# Fitting a minibinder to a Winoviridae DUF1320 protein

A phenylalanine stands in a loop of our target, just past a short helix bearing acidic and greasy side chains. The target is a DUF1320 domain-containing protein from Winoviridae, and we approach it with a helical minibinder of 63 residues. Every structure and binding outcome here is a computational prediction, and none is a laboratory measurement.

Target sequence: MFLLKKDYFISIDEEDLDVVSFSSDTGTTAEAILLETEQNVIQEIASYLAGRYDTPKIFVNIEEHTAGATYAAGEFLYDAVTDKFYTALEATSASDPLTDEAKFVEGDTRPALIKRHVVNIALYELHSRINPRNIPEFRIQRRDDSIKWLKMVQDPRNNVDADFLPRRDFGEQRGNDISWNSKPKLTHDY

Starting binder: NELHERLMRLARQALKASPVAQLFALAELYIHEDHVRNSDEFTEEEKKEFKKAYEKLMKKVNQ

Predicted starting complex, target first:
Amino acid sequence: MFLLKKDYFISIDEEDLDVVSFSSDTGTTAEAILLETEQNVIQEIASYLAGRYDTPKIFVNIEEHTAGATYAAGEFLYDAVTDKFYTALEATSASDPLTDEAKFVEGDTRPALIKRHVVNIALYELHSRINPRNIPEFRIQRRDDSIKWLKMVQDPRNNVDADFLPRRDFGEQRGNDISWNSKPKLTHDY
Amino acid sequence: NELHERLMRLARQALKASPVAQLFALAELYIHEDHVRNSDEFTEEEKKEFKKAYEKLMKKVNQ
């Protein structure tokens, strides 16, 4: 998952979120509906961003920390006890405390504006799946604003850049395919 | 009855929710109204509880 349930609460009360996530299908849960909706929205947002930005680095997966958990290098986790996010710097063991700065760096690496766009579009989709004729106008407006922003940054001709996002041109070395692009500085030419 | 439990939970949650979410919940309860009323998979107690919850939410929506 990319969002915690509480990441929605700035935009919707928990009671409302539970109602719009409802399913009478006994084979699913409100949590499953919310997660599926989020994943579909992330795929949509990623389709706008993938031409210019490193979408796998943007849409990190949160591991919920439990006692005795172990992590691989680069795993992103949330500790509900401290209400903090951490990234494992290397492989960890069950005995490594989250306070070990050699093993973990604290911080939420998810871009706040991206979280807002996922929330805006996901809430629109949740309302739409139940009653598309009665979606509150502000849910429509927030979704439309998010889509407008995504379209603006998608096309480099708009001269709008999300400089807080990782670029598609990775910090790693590129291969030697010079014939196609002549190179790593194409981020401003497309 | 798991469906009944889910519908009662929805109705209780909706009473605490915004008017918009109450309308969504009411629409969902309405979809199931005929099934609850006419099906033998619900006990008479469950049918009464559903009707009461539906009417309570309808009254809340209309104030």
């Amino acid at each position: 998952m990319f969002l915690l349930k509480k990441d929605y609460f700035i935009s919707i009360d928990e009671e409302d979120l539970d109602v719009v996530s409802f399913s009478s299908d006994t084979g699913t849960t409100a949590e499953a509906i919310l997660l599926e909706t989020e994943q579909n929205v992330i795929q949509e947002i990623a389709s706008y961003l993938a031409g210019r930005y490193d979408t796998p680095k943007i849409f990190v997966n949160i591991e919920e920390h439990t006692a005795g958990a172990t992590y691989a290098a680069g795993e992103f986790l949330y500790d509900a006890v401290t209400d903090k996010f951490y990234t494992a710097l290397e492989a960890t063991s069950a005995s490594d405390p989250l306070t070990d700065e050699a093993k973990f760096v604290e911080g939420d690496t998810r871009p706040a504006l991206i979280k807002r766009h996922v929330v805006n579009i996901a809430l629109y989709e949740l309302h739409s799946r139940i009653n598309p004729r009665n979606i509150p106008e502000f849910r429509i407006q927030r979704r439309d604003d998010s889509i407008k922003w995504l379209k603006m940054v998608q096309d480099p001709r708009n001269n709008v850049d999300a400089d807080f996002l990782p670029r598609r041109d990775f910090g790693e070395q590129r291969g030697n395919d010079i014939s196609w692009n002549s190179k790593p500085k194409l981020t401003h030419d497309y | 009855n798991e469906l009944h439990e889910r519908l009662m939970r929805l109705a209780r949650q909706a009473l605490k929710a915004s008017p918009v979410a109450q309308l969504f919940a009411l629409a969902e309860l309405y979809i199931h109204e005929d099934h609850v009323r006419n099906s033998d998979e619900f006990t008479e107690e469950e049918k009464k509880e559903f009707k009461k919850a539906y009417e309570k939410l309808m009254k809340k929506v209309n104030q």

The binder's first helix lies along target V19, F22, S24 and T26. A connecting loop meets target E15 and D16, and the second helix reaches toward target H127, I130 and P136. Mutations always belong to the binder, and each trial is made on the best design so far.

## Trial 1: A21R

Problem: Binder A21, in the second helix, rests against target D16 and V19. Is the A21R variant predicted to bind more weakly than the starting design, or more strongly?

Solution: More weakly, most likely, and its placement becomes uncertain. Arginine might seem a natural partner for an aspartate, but there is probably too little room for it here. We keep alanine.

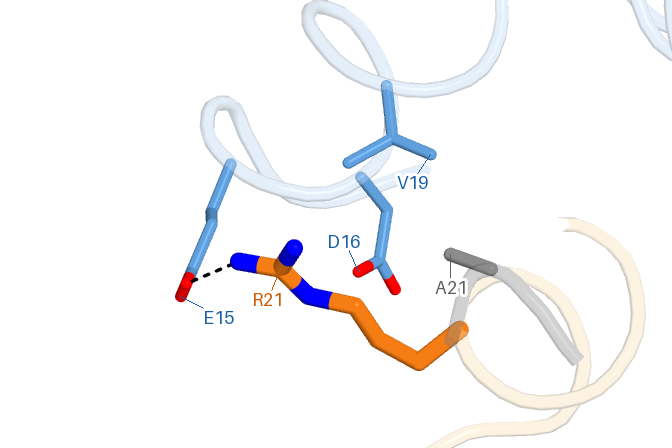
A21R beside target E15, D16 and V19, with the old side chain gray, the new one orange and the target's residues blue. Here and below, any dashes link polar atoms that lie close in one sampled model; a bond that most other predictions lack is treated as absent in the text.

## Trial 2: A14L

Problem: Binder A14, in the first helix, only grazes target V19. Does A14L represent a predicted improvement in binding?

Solution: No, a regression, with no reliably placed complex. Leucine could suit a greasy neighbor, but a light contact need not mean spare space, and the larger side chain may crowd it. Alanine stays.

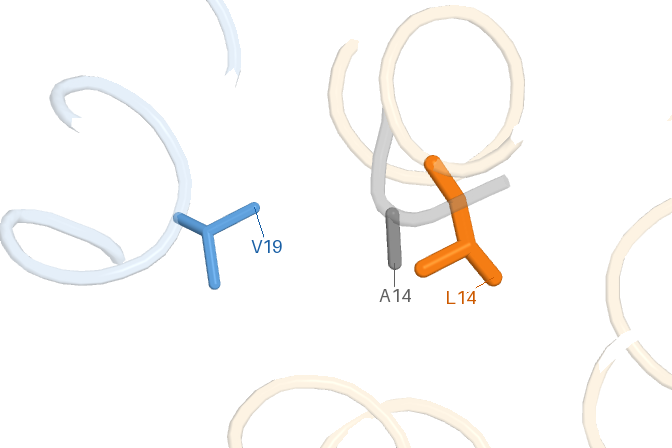
A14L near target V19.

## Trial 3: Q13M

Problem: Binder Q13, one step earlier in that helix, brushes target E15, D18 and V19. What's the verdict on Q13M?

Solution: Favorable: predicted binding improves. Methionine settles against target D18. Its flexible, nonpolar chain may lie along the aspartate without the cost of stripping water from an amide. The best design so far now carries Q13M.

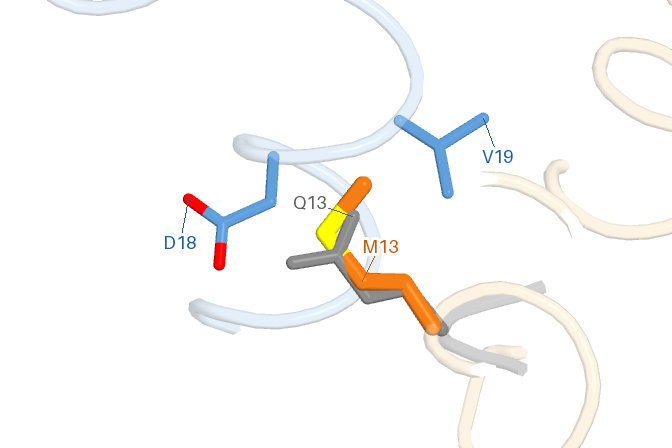
Q13M with target D18 and V19.

## Trial 4: E2Q+L3Y+A14T+A25L

Problem: Binder E2 leans on target T26 and binder L3 on target S24, while binder A14 and A25 both skim target V19. If E2Q+L3Y+A14T+A25L were made, would you expect a stronger or weaker binder?

Solution: Much weaker in the prediction, and without a dependable pose. Added bulk around target V19 is one possible cause, but these mutations cannot be judged separately. None is kept.

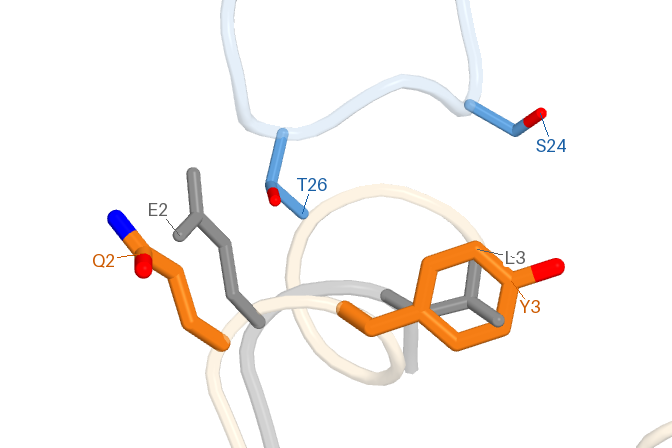
L3Y and E2Q by target S24 and T26, with the variant laid onto the earlier design's pose.

## Trial 5: E28Y

Problem: Binder E28, in the second helix, lies against target F22. Is the E28Y variant modelled to bind more tightly than the best design so far?

Solution: No, less tightly, and the model is unsure where it sits. Aromatic rings often pair well, but a rigid tyrosine may not fit where a slender chain does. The mutation is dropped.

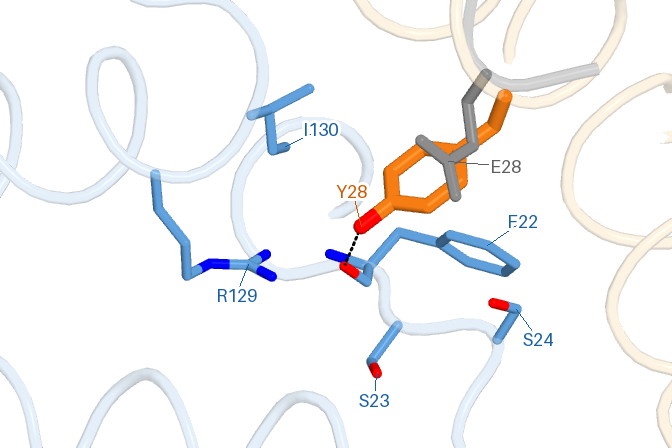
E28Y among target F22, S23, S24, R129 and I130.

## Trial 6: A14L+A17R+S18N+E28Q

Problem: Binder A14 is just within reach of target V19, and binder E28 contacts target F22. In the binder's loop, A17 touches target E15, while S18 hydrogen-bonds to target D16 through both backbone and side chain. Should A14L+A17R+S18N+E28Q weaken predicted binding, or strengthen it?

Solution: Weaken it, most likely by a lot, and no trustworthy pose emerges. A14L is already unfavorable alone, and asparagine may upset the loop's hydrogen bonds. We cannot apportion the blame, and we discard the set.

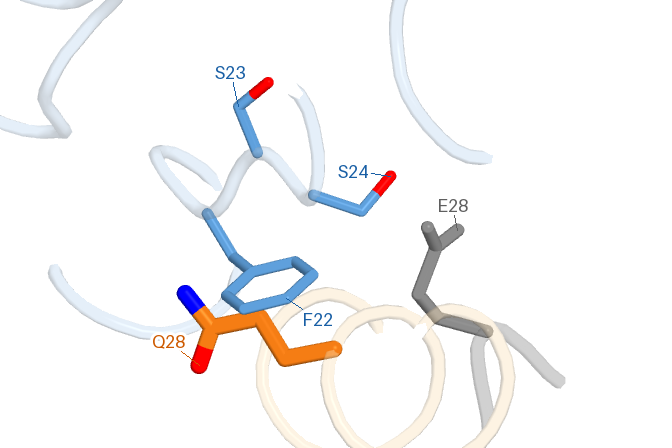
E28Q near target F22, S23 and S24, with the variant superimposed on the earlier design's pose.

## Trial 7: E2K+E28D

Problem: Binder glutamates E2 and E28 meet target T26 and F22, respectively. Does E2K+E28D improve computed binding?

Solution: No, it is a large regression, leaving the binding arrangement in doubt. Lysine reverses a charge near the start of the first helix, while aspartate shortens the reach at binder position 28 and suits helices less well. Either could matter, and neither is kept.

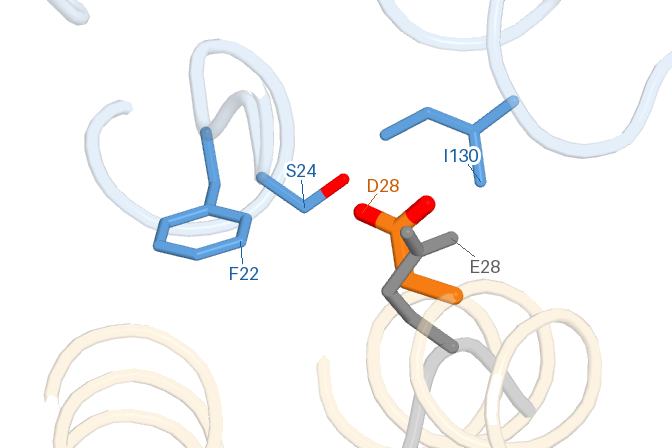
E28D with target F22, S24 and I130.

## Trial 8: E2M+R6M+L10V+A21S

Problem: Binder R6 lies against target F22 and T26 and hydrogen-bonds to the backbone of target S23, D25, T26 and T28. Binder E2 touches target T26, binder L10 covers target V19 and F22, and binder A21 meets target D16 and V19. How do you judge E2M+R6M+L10V+A21S?

Solution: Very unfavorable, with far weaker predicted binding and no settled pose. Methionine cannot donate the hydrogen bonds that arginine offers the target's loop. That makes R6M a natural suspect, though it is not tested alone. We keep none of these.

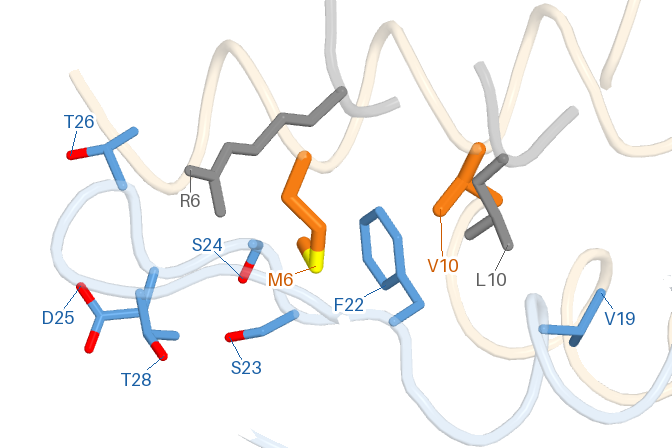
R6M and L10V by target V19, F22 and the S23 to T28 loop, with the variant laid onto the earlier design's pose.

## Trial 9: A21V

Problem: Return to binder A21, nestled against target D16 and V19. With A21V, would you predict a stronger or weaker binder?

Solution: A weaker one, by the prediction. Valine still touches both target residues, so the contacts alone do not explain the loss. Read alongside A21R, it suggests a space sized for a methyl group. Alanine remains.

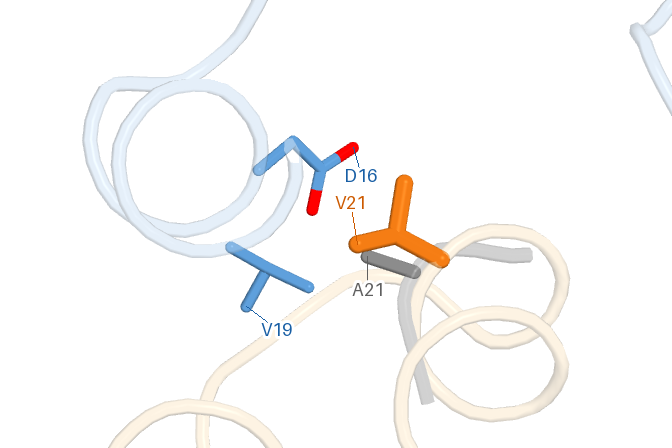
A21V against target D16 and V19.

## Trial 10: E2Y+S18Y

Problem: Binder E2 rests on target T26, and binder S18 is hydrogen-bonded to target D16. Is E2Y+S18Y expected to bind more tightly than the best design so far?

Solution: No, it is expected to bind far less tightly, and it cannot be placed with confidence. Tyrosine keeps a hydroxyl at binder position 18 but holds it much farther from the backbone, probably beyond the aspartate. E2Y may also contribute. Both are dropped.

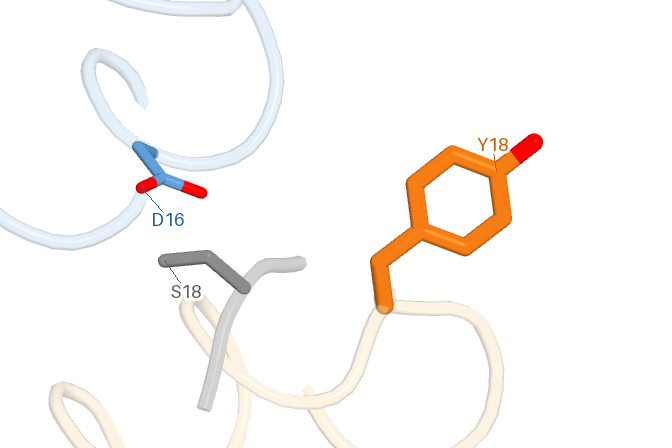
S18Y near target D16, with the variant overlaid on the earlier design's pose.

## Trial 11: E2K+S18G

Problem: Take the same binder residues, E2 beside target T26 and S18 bonded to target D16. Will predicted binding be weaker or stronger with E2K+S18G?

Solution: Much weaker, most likely, with an unreliable pose. Glycine removes the hydroxyl and may loosen the binder's loop. However, E2K also appears in the poorly faring Trial 7, so glycine need not be the cause. Neither goes forward.

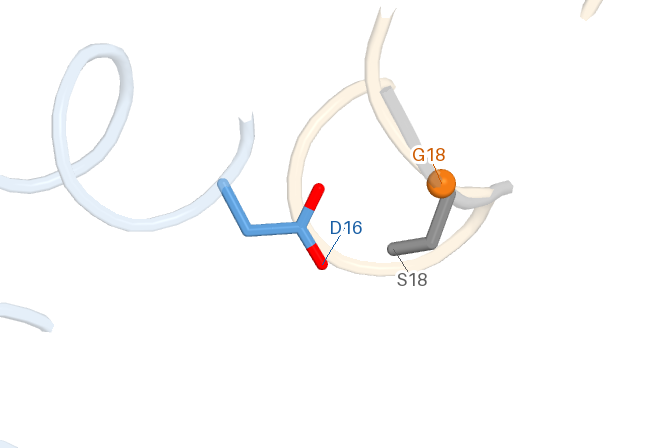
S18G next to target D16.

## Trial 12: A14W

Problem: Binder A14 makes only glancing contact with target V19. Is A14W a predicted improvement?

Solution: No, a severe regression, and no clear docking position is found. Leucine costs something here and the larger tryptophan costs more, a trend that suggests crowding. We stay with alanine.

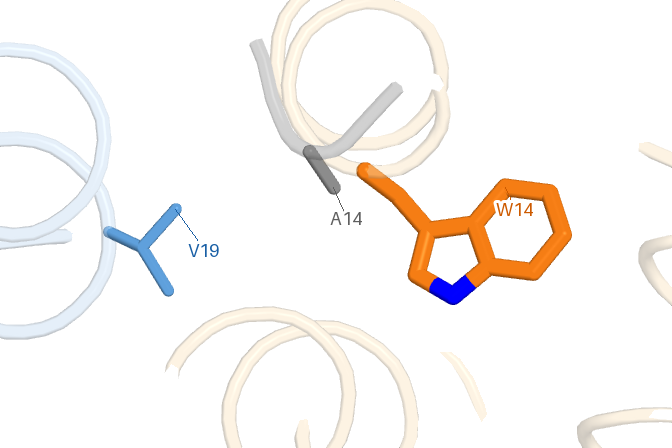
A14W beside target V19.

## Trial 13: E2Y

Problem: Binder E2 sits against target T26, at one end of the interface. What's the verdict on E2Y alone?

Solution: Strongly unfavorable: computed binding is far weaker and the pose doubtful. The modest original contact does not explain so large a loss. Glutamate may help stabilize the start of its helix, something the other replacements tried here would do less well. We retain it, and note that E2Y alone could account for Trial 10.

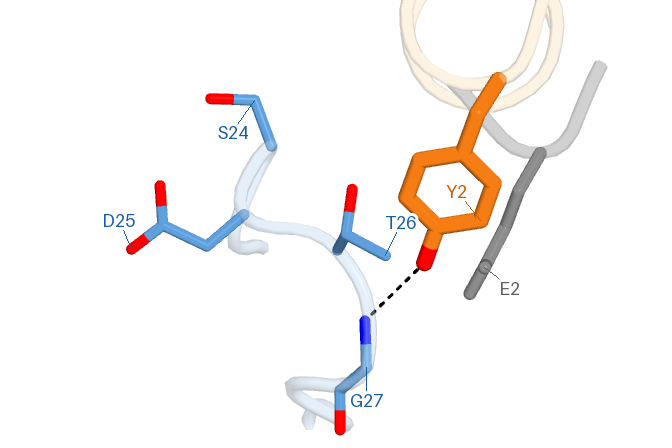
E2Y alongside target S24, D25, T26 and G27.

## Trial 14: L10I

Problem: Binder L10, in the first helix, bridges the nonpolar side chains of target V19 and F22. If L10I were made, would you call the modelled binder stronger or weaker?

Solution: Far weaker in the model, with no convincing placement. Isoleucine has the same atoms as leucine but branches closer to the backbone, as does the valine of Trial 8. This patch seems to select for shape as well as greasiness. Leucine stays.

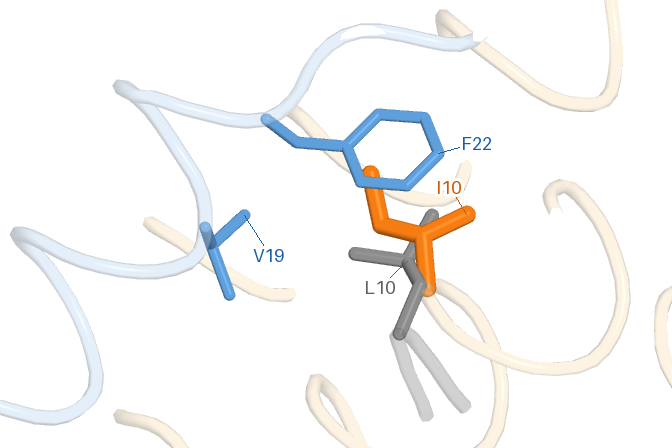
L10I facing target V19 and F22.

## Trial 15: L3V+F24M+A27H+E28Q

Problem: Binder L3 contacts target S24. In the second helix, binder F24 lies against target H127, I130 and N131, binder A27 has no steady partner, and binder E28 touches target F22. Does L3V+F24M+A27H+E28Q give tighter predicted binding than the best design so far?

Solution: Yes, much tighter in the prediction, and the whole set is carried forward. Binder M24 keeps hold of target H127 and I130, and binder H27 adds contact with target I130 and N131. Binder Q28 hydrogen-bonds to the backbone of target V19 and also touches target I130. Binder V3 merely brushes target S24 and T26, while binder R6 gains contact with target S24 and binder L7 with target F22.

The second helix plausibly fits better around target I130, with a neutral amide able to donate a hydrogen bond that glutamate cannot. No single mutation earns the credit, and E28Q also belongs to the losing set in Trial 6.

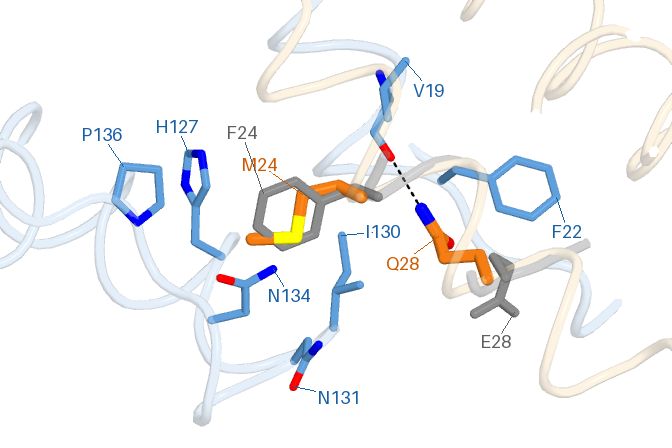
F24M and E28Q among target V19, F22, H127, I130 and N131.

## Trial 16: V20S+H32K

Problem: In the second helix, binder V20 leans on target P136, and binder H32 touches and hydrogen-bonds to target S24. Would V20S+H32K be predicted to bind more weakly, or more strongly?

Solution: More strongly, most likely, although binder S20 and K32 now only graze their respective partners. Elsewhere, binder L7 gains contact with target S24 and binder M24 with target N134. Easing the contacts at the edges may let the middle seat better. Both mutations join the best design so far.

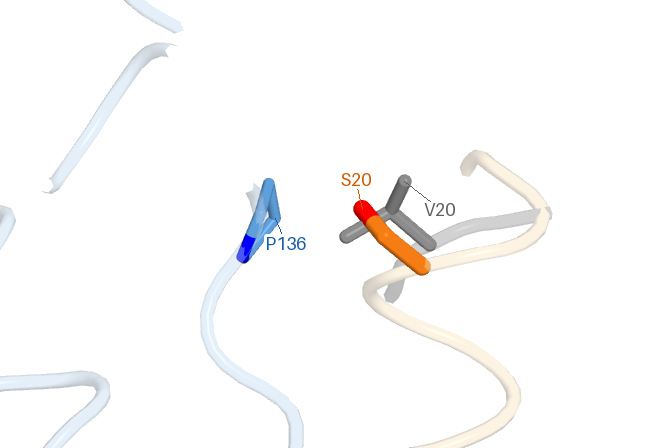
V20S near target P136.

## Trial 17: M13Q+K32F

Problem: Binder M13 lies along target D18, and binder K32 lightly touches target S24. Does M13Q+K32F represent a gain in predicted binding?

Solution: No, a large loss, and the pose is no longer secure. Restoring glutamine undoes the favorable mutation of Trial 3, and phenylalanine may sit poorly beside a small polar residue. Their shares are unknown, so we keep methionine and lysine.

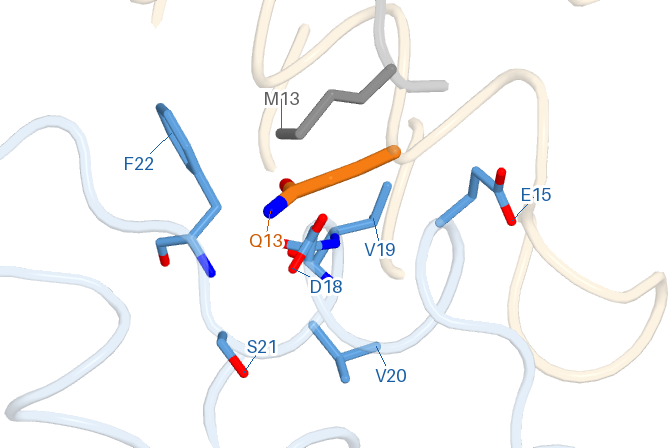
M13Q by target E15, D18 and V19, with the variant laid onto the earlier design's pose.

## Trial 18: L10D

Problem: Binder L10 still spans target V19 and F22. What is your verdict on L10D?

Solution: Very unfavorable, with much weaker predicted binding and an uncertain pose. Aspartate would put a charge against nonpolar side chains and, like isoleucine, probably fails to fill leucine's space. It is not kept.

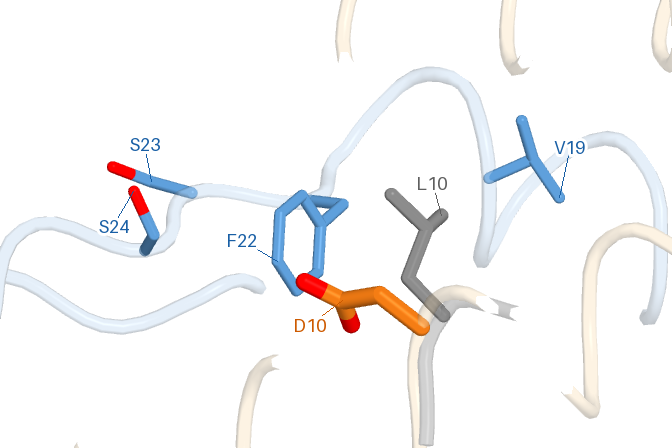
L10D near target V19 and F22, with the variant superimposed on the earlier design's pose.

## What this target asks of a binder

The overall best design comes from Trial 16 and carries L3V+Q13M+V20S+F24M+A27H+E28Q+H32K. It is predicted to bind far better than the start, and its interface is modelled with confidence.

Final binder: NEVHERLMRLARMALKASPSAQLMALHQLYIKEDHVRNSDEFTEEEKKEFKKAYEKLMKKVNQ

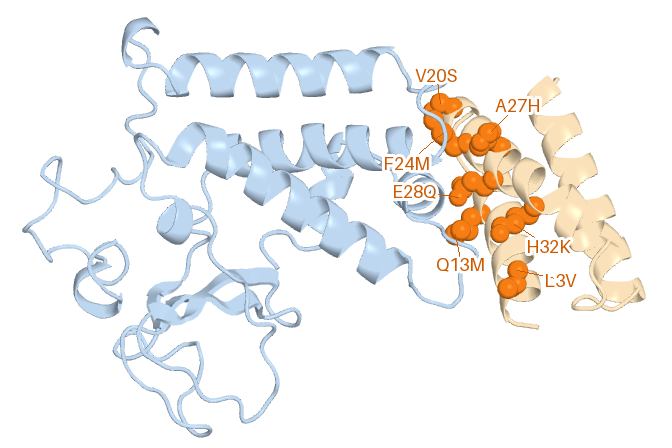
The final complex, with the target pale blue, the binder pale orange and the side chains that differ from the start as orange spheres.

In the binder's first helix, the predictions favor leucine at position 10 over target V19 and F22, methionine at 13 against target D18, and glutamate at 2 beside target T26. Binder L7 adds cover for target F22 and S24. Binder R6 hydrogen-bonds to the backbone of target S23, D25 and T28, and binder S18 to target D16, though neither is tested alone.

In the second helix, the predictions favor a group that gathers around target I130. Flexible binder M24 also reaches target H127, N134 and I135. Binder H27 hydrogen-bonds to the backbone of target I130, while binder Q28 does the same with target V19 and rests on target F22. Serine at binder position 20 and lysine at 32 are favored as a pair.

The predictions argue against enlarging the alanines at binder positions 14 and 21, placing tyrosine at 2 or 28, and changing the shape or charge of the leucine at 10. Overall they favor closely fitted side chains around target V19 and F22, flanked by hydrogen bonds to the target's backbone.